Designing a nanobody against a bacterial peroxiredoxin

The binder covers a surface made of a proline-bearing loop, the helix that follows it, an exposed tyrosine at the end of a strand, and several positively charged side chains. This surface belongs to a bacterial thioredoxin-dependent peroxiredoxin, an enzyme that reduces peroxides.

Target sequence: MPSESSPHPSQGDTAPDFTLPRDGGAQVNLSDYAGRSVVLYFYPRDDTPGCTTEALDFTAAAGDFAAAGAVVLGVSKDPVAKHDKFVAKRELGIALLSDEHGDVCERYGVWAEKQMYGKTYFGIQRTTFLIGPGGKIAQVWHKVKVPGHVDAVLAAAVAL

Starting nanobody sequence: QVQLQESGGGLVQPGGSLRLSCAASGFSIKDYYLSWVRQAPGEGREWVSDIDKKYGLKFYADSVKGRFTIARDNVKNTLYLLMDSLKSDDTAVYYCARAEDDDSYEDGGPDIHWGQGTQVTVSS

The two are predicted to dock like this:
């Protein structure tokens, strides 16, 4: 039977729960962060230009996010082993979750048809969800352009 | 007024080297994402290399990794592509491009500025 992607969860919705392995192999449940804000960002692929810049921007701001009561989680379809290499290579200070065997990208509505130089393929649309301490989505950024994005997310997290 | 002008292309034997230049005017290259993109005859455009503005990190397509080097000179406002160990598969028109981020190329959006291109021909 064909799989139908969900619409994007929107502001006010309960964030879909999940369990995914992170870099290092440990399992991460979204519900483990009840009482804290979560920045859940979806990116296309480890160690590509935009994805690296975004991860480094979040890493540089990780202390400021923590001071605002937020944790930053990145999600891609890359396997844990690639996340391990990416984290080590770029000295990332954020957790990277692997949706390689999961369906979290699909359930968050970020797995979509994309086009690059006229070629069509399926991939992750760069998207960020700010999830408040009660587990509800406070804000969504769709089709993210990386310049300035982390600063905007931090400002929103601080304002919660 | 934004202008990108590539130069340094030409005919080269396999195994040879070329240095491409992209002189920029109307903006400072330090403030933008800069890329080399190539187009072989009858093919779509293929991303070759990026240098990011914030961290100065350099990225390469697998097909050119270890053979090509991207560099920039902020004083001369010029982007370079140093090409070594050239192969016939490298024959293409090479464009430099300016974008806000690497994802701008997906839609061909209004924020992408392209140069006129310079021909590289690697003849066997």
């Amino acid at each position: 039977m064909p799989s139908e992607s969900s619409p994007h969860p929107s502001q006010g919705d309960t964030a879909p729960d999940f369990t995914l392995p992170r870099d290092g192999g440990a399992q991460v449940n979204l519900s483990d962060y009840a009482g804290r804000s979560v920045v859940l960002y979806f990116y296309p692929r480890d160690d590509t230009p935009g994805c690296t810049t975004e991860a480094l921007d979040f890493t540089a701001a990780a202390g400021d996010f923590a001071a605002a009561g937020a944790v930053v989680l990145g999600v891609s379809k890359d396997p844990v082993a690639k996340h391990d290499k990416f984290v080590a290579k770029r000295e990332l200070g954020i957790a990277l979750l692997s949706d390689e065997h999961g369906d979290v990208c699909e359930r968050y509505g970020v797995w979509a048809e994309k086009q690059m130089y006229g070629k069509t393929y399926f991939g992750i649309q760069r998207t960020t969800f700010l999830i408040g301490p009660g587990g509800k989505i406070a804000q969504v950024w769709h089709k993210v352009k990386v310049p300035g994005h982390v600063d905007a997310v931090l400002a929103a997290a601080v304002a919660l | 007024q934004v202008q990108l002008q590539e130069s340094g292309g030409g005919l080269v034997q396999p195994g040879g080297s070329l240095r491409l230049s992209c002189a920029a005017s109307g903006f400072s290259i330090k403030d933008y994402y800069l890329s080399w993109v190539r187009q072989a005859p009858g093919e779509g455009r293929e991303w070759v290399s990026d240098i990011d503005k914030k961290y100065g990190l350099k990225f390469y397509a697998d097909s050119v990794k270890g053979r090509f080097t991207i560099a920039r000179d902020n004083v001369k406002n010029t982007l370079y592509l140093l090409m070594d160990s050239l192969k016939s598969d490298d024959t293409a028109v090479y464009y430099c491009a300016r974008a806000e981020d690497d994802d701008s190329y997906e839609d061909g959006g209004p924020d992408i500025h392209w140069g006129q291109g310079t021909q590289v021909t690697v003849s066997s």

All structures and binding outcomes here are computed, not measured. Residues are numbered sequentially along each chain, not by an antibody scheme. Each candidate makes its substitutions in the best design so far.

1. Binder Leu57, in CDR2, grazes target Thr52, Leu56 and Arg90. Is predicted binding better after L57K, or not? It is worse. The candidate cannot be placed reliably on the target, so its contacts are unknown, but a positive charge may be unwelcome so near Arg90.

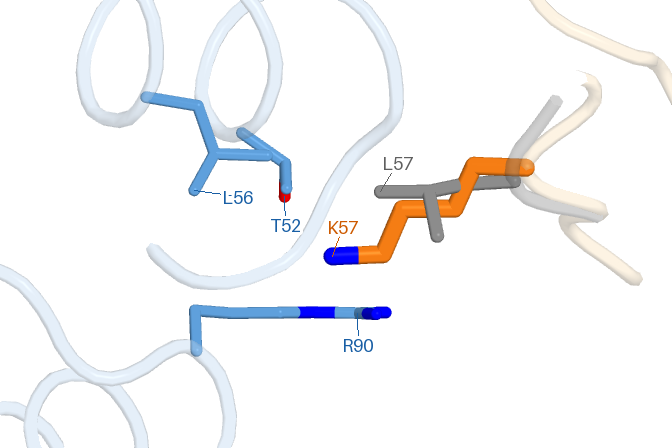
L57K laid onto the earlier design's pose, with the old side chain gray, the new one orange, and target Thr52, Leu56 and Arg90 blue. Dashes in these pictures mark polar contacts in a single prediction; only those that persist from model to model count as bonds in the text.

2. In the binder's CDR3, Asp102 rests on target Pro49 and Gly50, hydrogen-bonding to the latter's backbone, while Glu106 forms a salt bridge with target Lys114 and touches Met116. Will D102S and E106D, together with L57F, let the binder engage more strongly? No, about as strongly in the prediction, so the starting design stays. Phe57 lies against target Leu56 and Arg90, and Ser102 keeps the hydrogen bond, but the shorter Asp106 loses the salt bridge. Gains and losses may cancel.

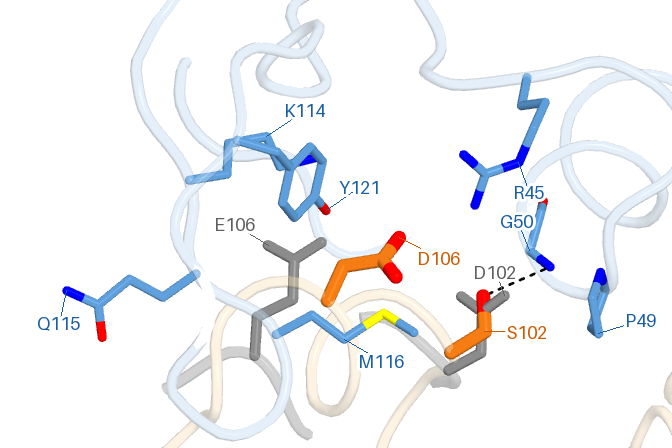
E106D and D102S with target Pro49, Gly50, Lys114 and Met116.

3. In the binder's CDR2, Asp50 touches target Pro49, Tyr55 lies on target Thr53 and Leu56 and hydrogen-bonds to Asp57, and Phe59 covers target Thr48, Pro49 and Thr52. How does predicted binding shift, if at all, with D50N, Y55P and F59Y? It shifts downward, and no dependable pose emerges. Proline cannot supply tyrosine's hydrogen bond and may distort the loop, though no one substitution can be singled out.

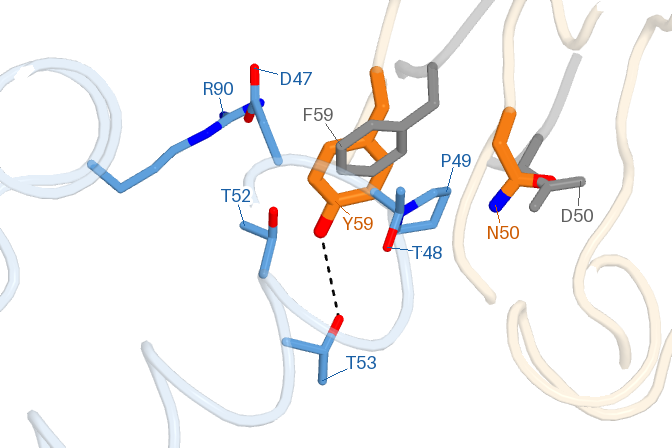
F59Y and D50N with target Thr48, Pro49 and Thr52.

4. Binder Tyr105 leans on target Tyr117, binder Glu106 pairs with target Lys114, and binder Asp107 has no lasting contact. Is predicted binding better after Y105I, E106R and D107E? Yes, far better, and all three are carried forward. Ile105 makes a backbone hydrogen bond to target Tyr117, and Arg106 reaches target Pro49. Glu107 takes over the Lys114 salt bridge and bonds backbone to backbone with Tyr117, which loses its contact with binder Trp47. CDR3 seems to settle into a better fit, for which the three share the credit.

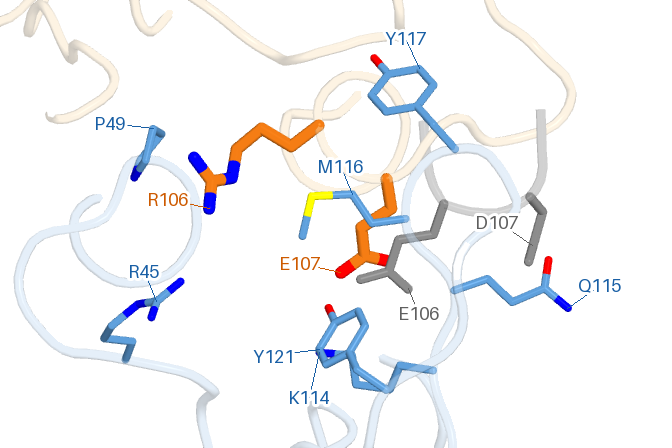
E106R and D107E, with the old binder laid onto the new pose, near target Pro49, Lys114 and Tyr117.

5. Binder Asp101, in CDR3, sits against target Lys145 and Pro147. Will D101S let the binder engage more strongly? No, far less strongly, as modelled. Ser101 holds no steady contact, probably because it lacks both the reach and the negative charge that suit a place beside lysine.

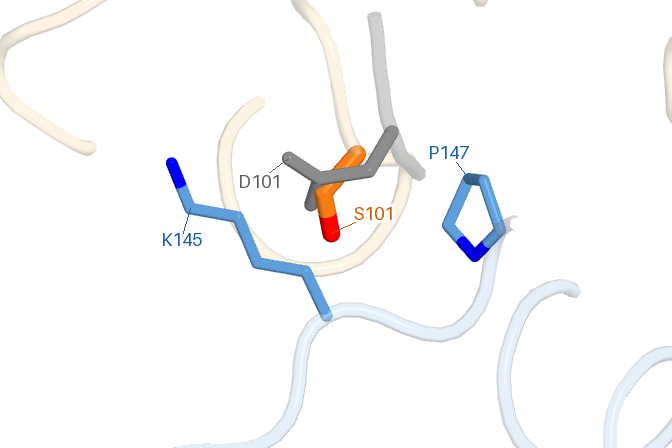
D101S with target Lys145 and Pro147.

6. Binder Asp50 and Phe59 both meet target Pro49, while binder Asp101 meets target Lys145 and Pro147. How does predicted binding shift with D50K, F59L and D101N? It shifts sharply downward, leaving no trustworthy pose. Removing two acids and adding a lysine may suit this positively charged surface poorly, and losing the aromatic ring may add to the cost.

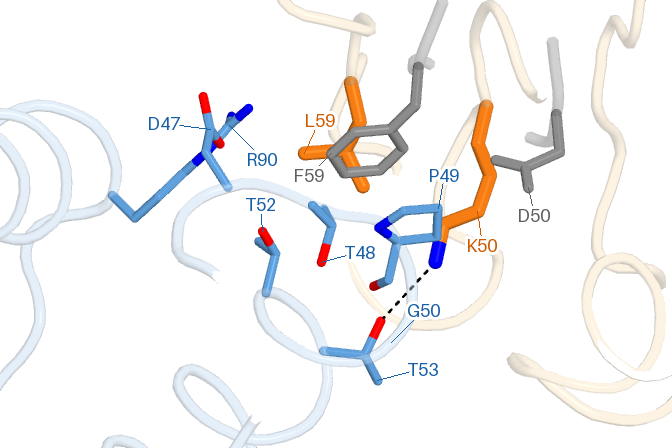
F59L and D50K with target Thr48, Pro49, Gly50 and Thr52.

7. Binder Phe59 covers target Thr48, Pro49 and Thr52. Is predicted binding better after F59Y alone, or not? It is far worse. Tyr59 touches the same residues, but binder Asp101 loses target Pro147, and binder Glu107 loses its backbone bond to target Tyr117. The local contacts do not explain so large a drop; perhaps accommodating the hydroxyl displaces the binder.

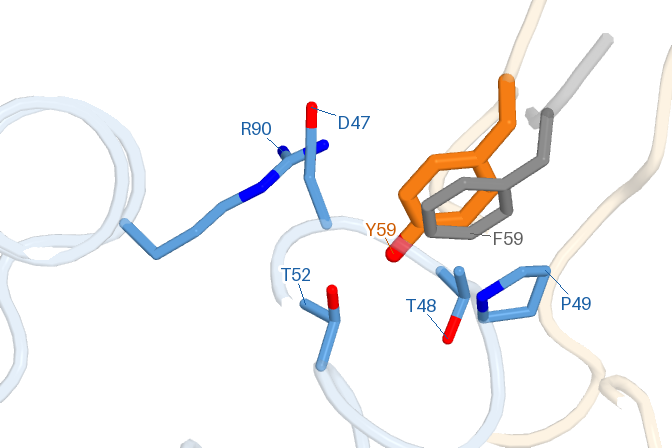
F59Y with target Asp47, Thr48, Pro49 and Thr52.

8. Binder Ile105 makes a backbone hydrogen bond to target Tyr117. Will I105V let the binder engage more strongly? No, the prediction is for weaker binding. Val105 keeps the bond, while binder Arg106 gains target Thr48 and binder Asp101 loses target Pro147. The smaller side chain may let CDR3 sit differently.

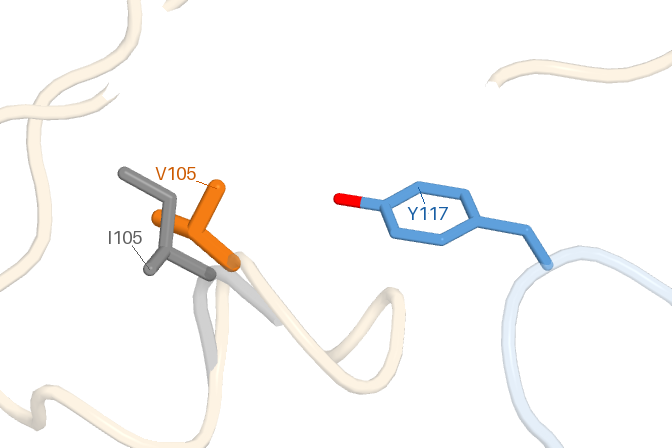
I105V with target Tyr117.

9. Binder Asp50 lies against target Pro49. How does predicted binding shift, if at all, with D50M? It shifts upward, and the substitution is kept. Met50 also lies against Pro49, and binder Asp102 gains a hydrogen bond to target Thr53. A flexible, nonpolar side chain probably suits the proline ring better than a carboxylate, which is costly to pull out of water.

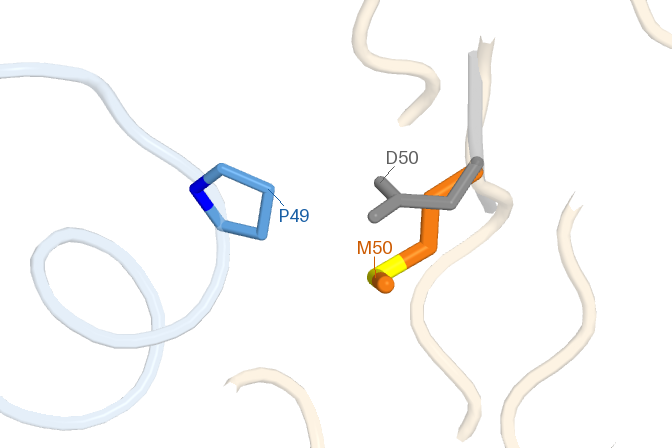
D50M with target Pro49.

10. Binder Lys30, in CDR1, makes no lasting contact with the target. Is predicted binding better after K30R? Not better; it is essentially unchanged, and lysine stays. Arg30 finds no partner either, which likely explains the indifference.

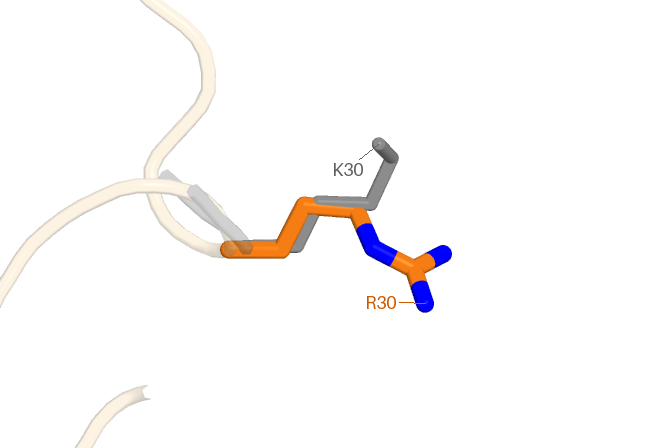
K30R, with no target residue near enough to be drawn.

11. Binder Asp102 touches target Pro49 and Gly50 and hydrogen-bonds to Thr53. Will D102A let the binder engage more strongly? Yes, more strongly in the prediction, making this the best design so far. Ala102 keeps only the Pro49 contact, but binder Asp101 gains a hydrogen bond to the backbone of target Val146, and binder Lys53 replaces it against target Pro147. A small nonpolar residue may fit better beside proline and let its neighbours settle.

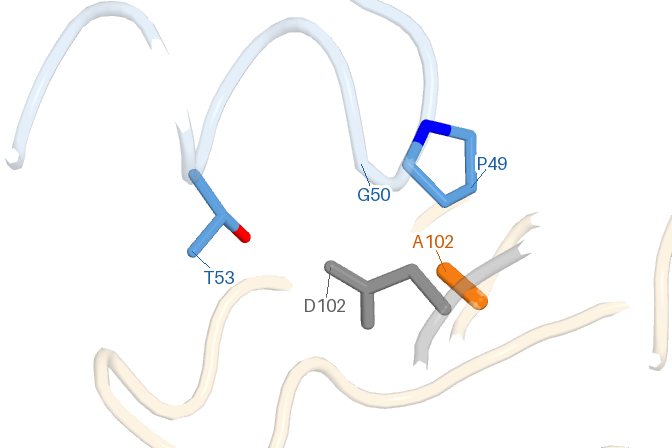
D102A with target Pro49, Gly50 and Thr53.

12. Binder Glu107 has a salt bridge to target Lys114 and a backbone bond to Tyr117. Which way, if any, does predicted binding shift with E107R? Downward. The backbone bond survives, but Arg107 presses a positive charge against Lys114, and binder Arg106 comes close to target Arg45. Repulsion is the likely cause.

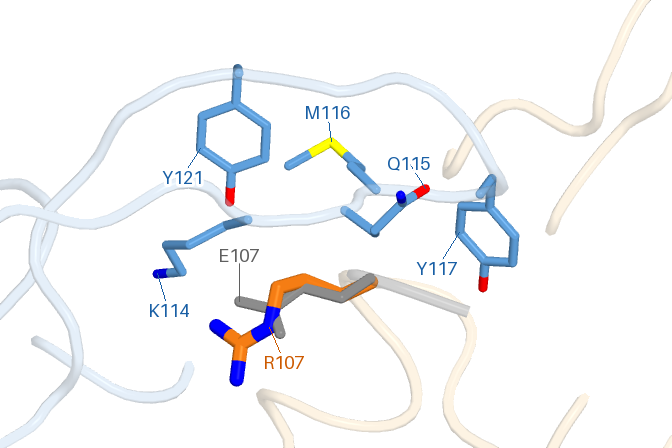
E107R with target Lys114, Met116 and Tyr117.

13. Binder Tyr55 lies across target Thr53 and Leu56 and hydrogen-bonds to Asp57. Is predicted binding better after Y55N, or not? It is worse. Asn55 only brushes Thr53 and Leu56, the hydrogen bond is gone, and binder Lys54 no longer fits closely against target Asp57. Asparagine seems too short to do either of tyrosine's jobs on this helix.

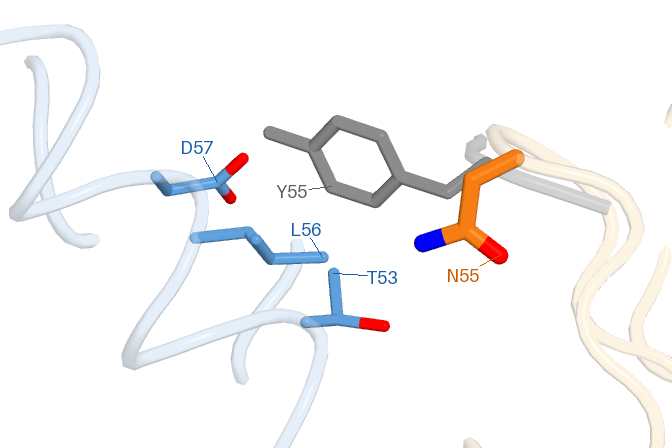
Y55N with target Thr53, Leu56 and Asp57.

14. Binder Lys54, in CDR2, touches target Asp57 and forms a salt bridge with it. Will K54R let the binder engage more strongly? No, about as strongly, as computed, so lysine remains. Arg54 keeps the bridge and adds contact with target Thr53, while binder Arg106 nears the like charge of target Arg45. The positive charge at position 54 probably matters more than which residue carries it.

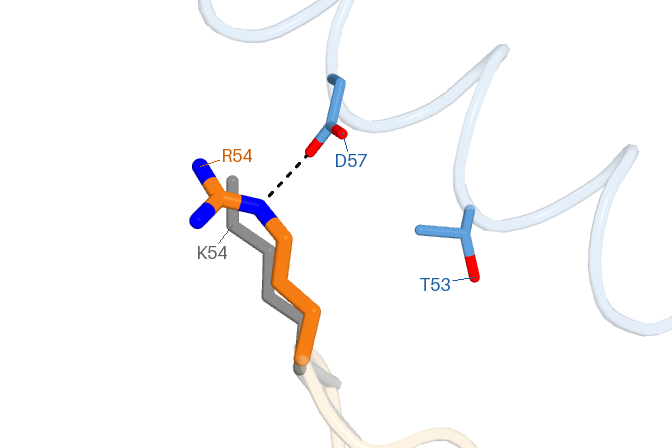
K54R with target Thr53 and Asp57.

15. Binder Glu107 still pairs with target Lys114 and bonds to the Tyr117 backbone. How does predicted binding shift, if at all, with E107L? It hardly shifts, and glutamate stays. Leu107 keeps the backbone bond and nestles against target Met116. That nonpolar contact may make up for the lost salt bridge, without the repulsion that arginine brings.

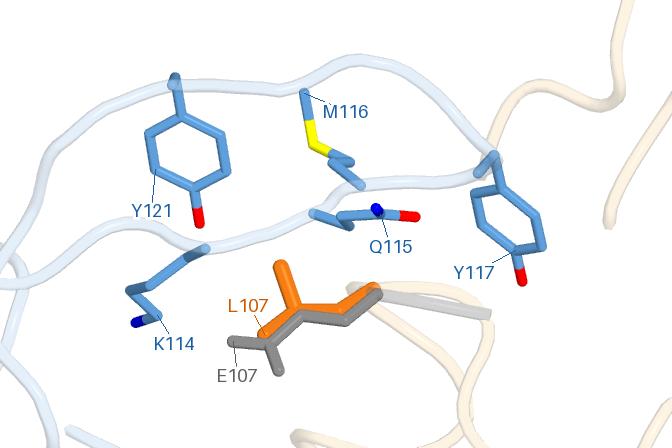
E107L with target Lys114, Met116 and Tyr117.

16. Binder Phe59 now spans target Asp47, Thr48, Pro49 and Thr52. Is predicted binding better after F59G? No, it is worse. Gly59 scarcely reaches Pro49, binder Ala102 loses that proline, and binder Arg106 approaches target Arg45. Binder Leu57 picks up target Pro49 and Thr52, but apparently cannot replace the ring's broad face.

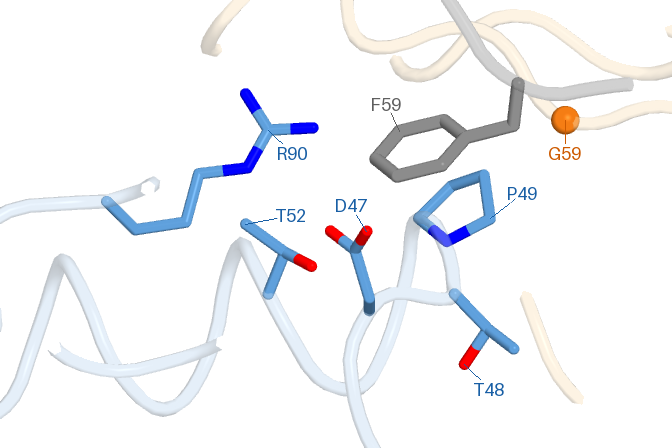
F59G with target Asp47, Thr48, Pro49 and Thr52.

17. Binder Phe59 covers that same patch, binder Ile105 bonds to target Tyr117, and binder Arg106 now only skims target Thr48, Pro49, Met116 and Tyr117. Will F59W, I105F and R106S let the binder engage more strongly? No, far less strongly in the prediction. Trp59 and Phe105 keep their predecessors' contacts, and Ser106 skims just Met116 and Tyr117. Elsewhere, binder Asp52 and Asp101 lose their hydrogen bonds to target Thr53 and Val146, and binder Lys54 loosens against target Asp57, although Asp101 regains target Pro147. The bulkier rings may push the binder out of position, but the three effects cannot be separated.

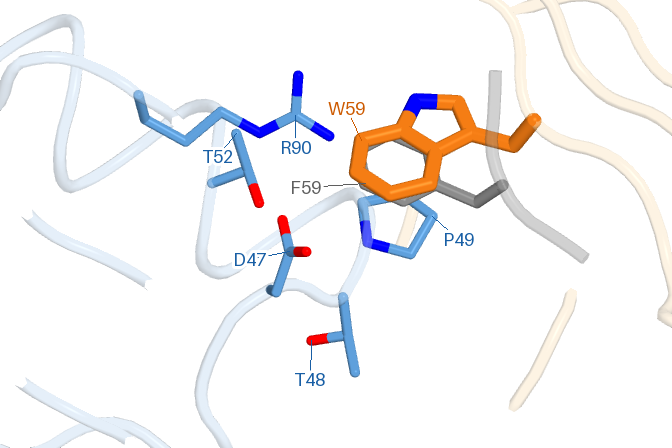
F59W with target Asp47, Thr48, Pro49 and Thr52.

18. Binder Gly108, in CDR3, has only glancing contact with target Tyr117. How does predicted binding shift with G108L? It shifts downward. Binder Leu108 and Trp47 both gain contact with Tyr117, but binder Trp114 loses it, and the backbone bond to it moves from binder Glu107 to Arg106. Binder Lys53 also leaves target Pro147. Glycine may permit a loop shape that leucine disturbs.

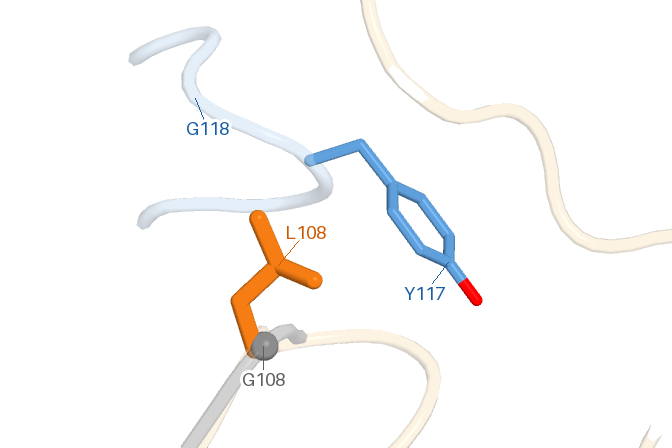
G108L with target Tyr117 and Gly118.

The best design overall is candidate 11, which carries D50M, D102A, Y105I, E106R and D107E. It is predicted to bind far better than the starting nanobody, and its interface is modelled with confidence.

Final sequence: QVQLQESGGGLVQPGGSLRLSCAASGFSIKDYYLSWVRQAPGEGREWVSMIDKKYGLKFYADSVKGRFTIARDNVKNTLYLLMDSLKSDDTAVYYCARAEDADSIREGGPDIHWGQGTQVTVSS

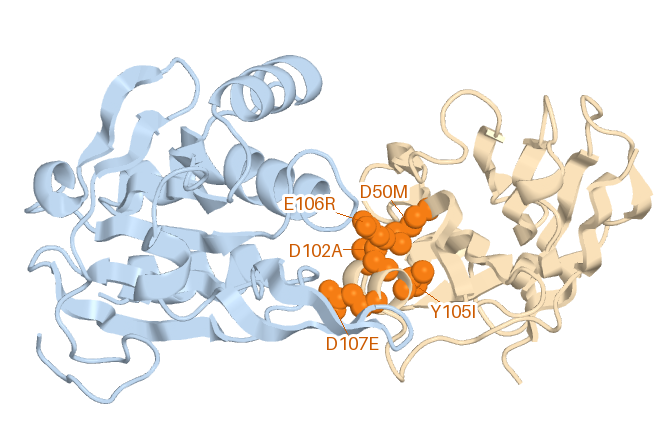
The whole final complex, with the target pale blue, the binder pale orange and the side chains that differ from the start as orange spheres.

Around target Pro49, the predictions favor nonpolar binder side chains of suitable size: Met50, Ala102 and Phe59. Along the target helix, they favor binder Tyr55 over Thr53 and Leu56, with lysine or arginine at binder position 54 facing target Asp57. The target's positive charges are met by binder acids, with Asp101 and Asp111 at Lys145 and Asp103 at Arg126, though of these only Asp101 is tested by substitution. Target Tyr117 is held by backbone hydrogen bonds from binder positions 105 and 107 and by the binder's framework residues Arg45 and Trp114. Isoleucine does better than valine at 105, while glutamate and leucine serve about equally at 107.

The predictions argue against a positive charge at binder position 57 or 107, against shortening Tyr55 or Asp101, and against bulk in place of Gly108. They also favor leaving binder Phe59 alone, since removing its ring is costly and adding a hydroxyl is costlier still.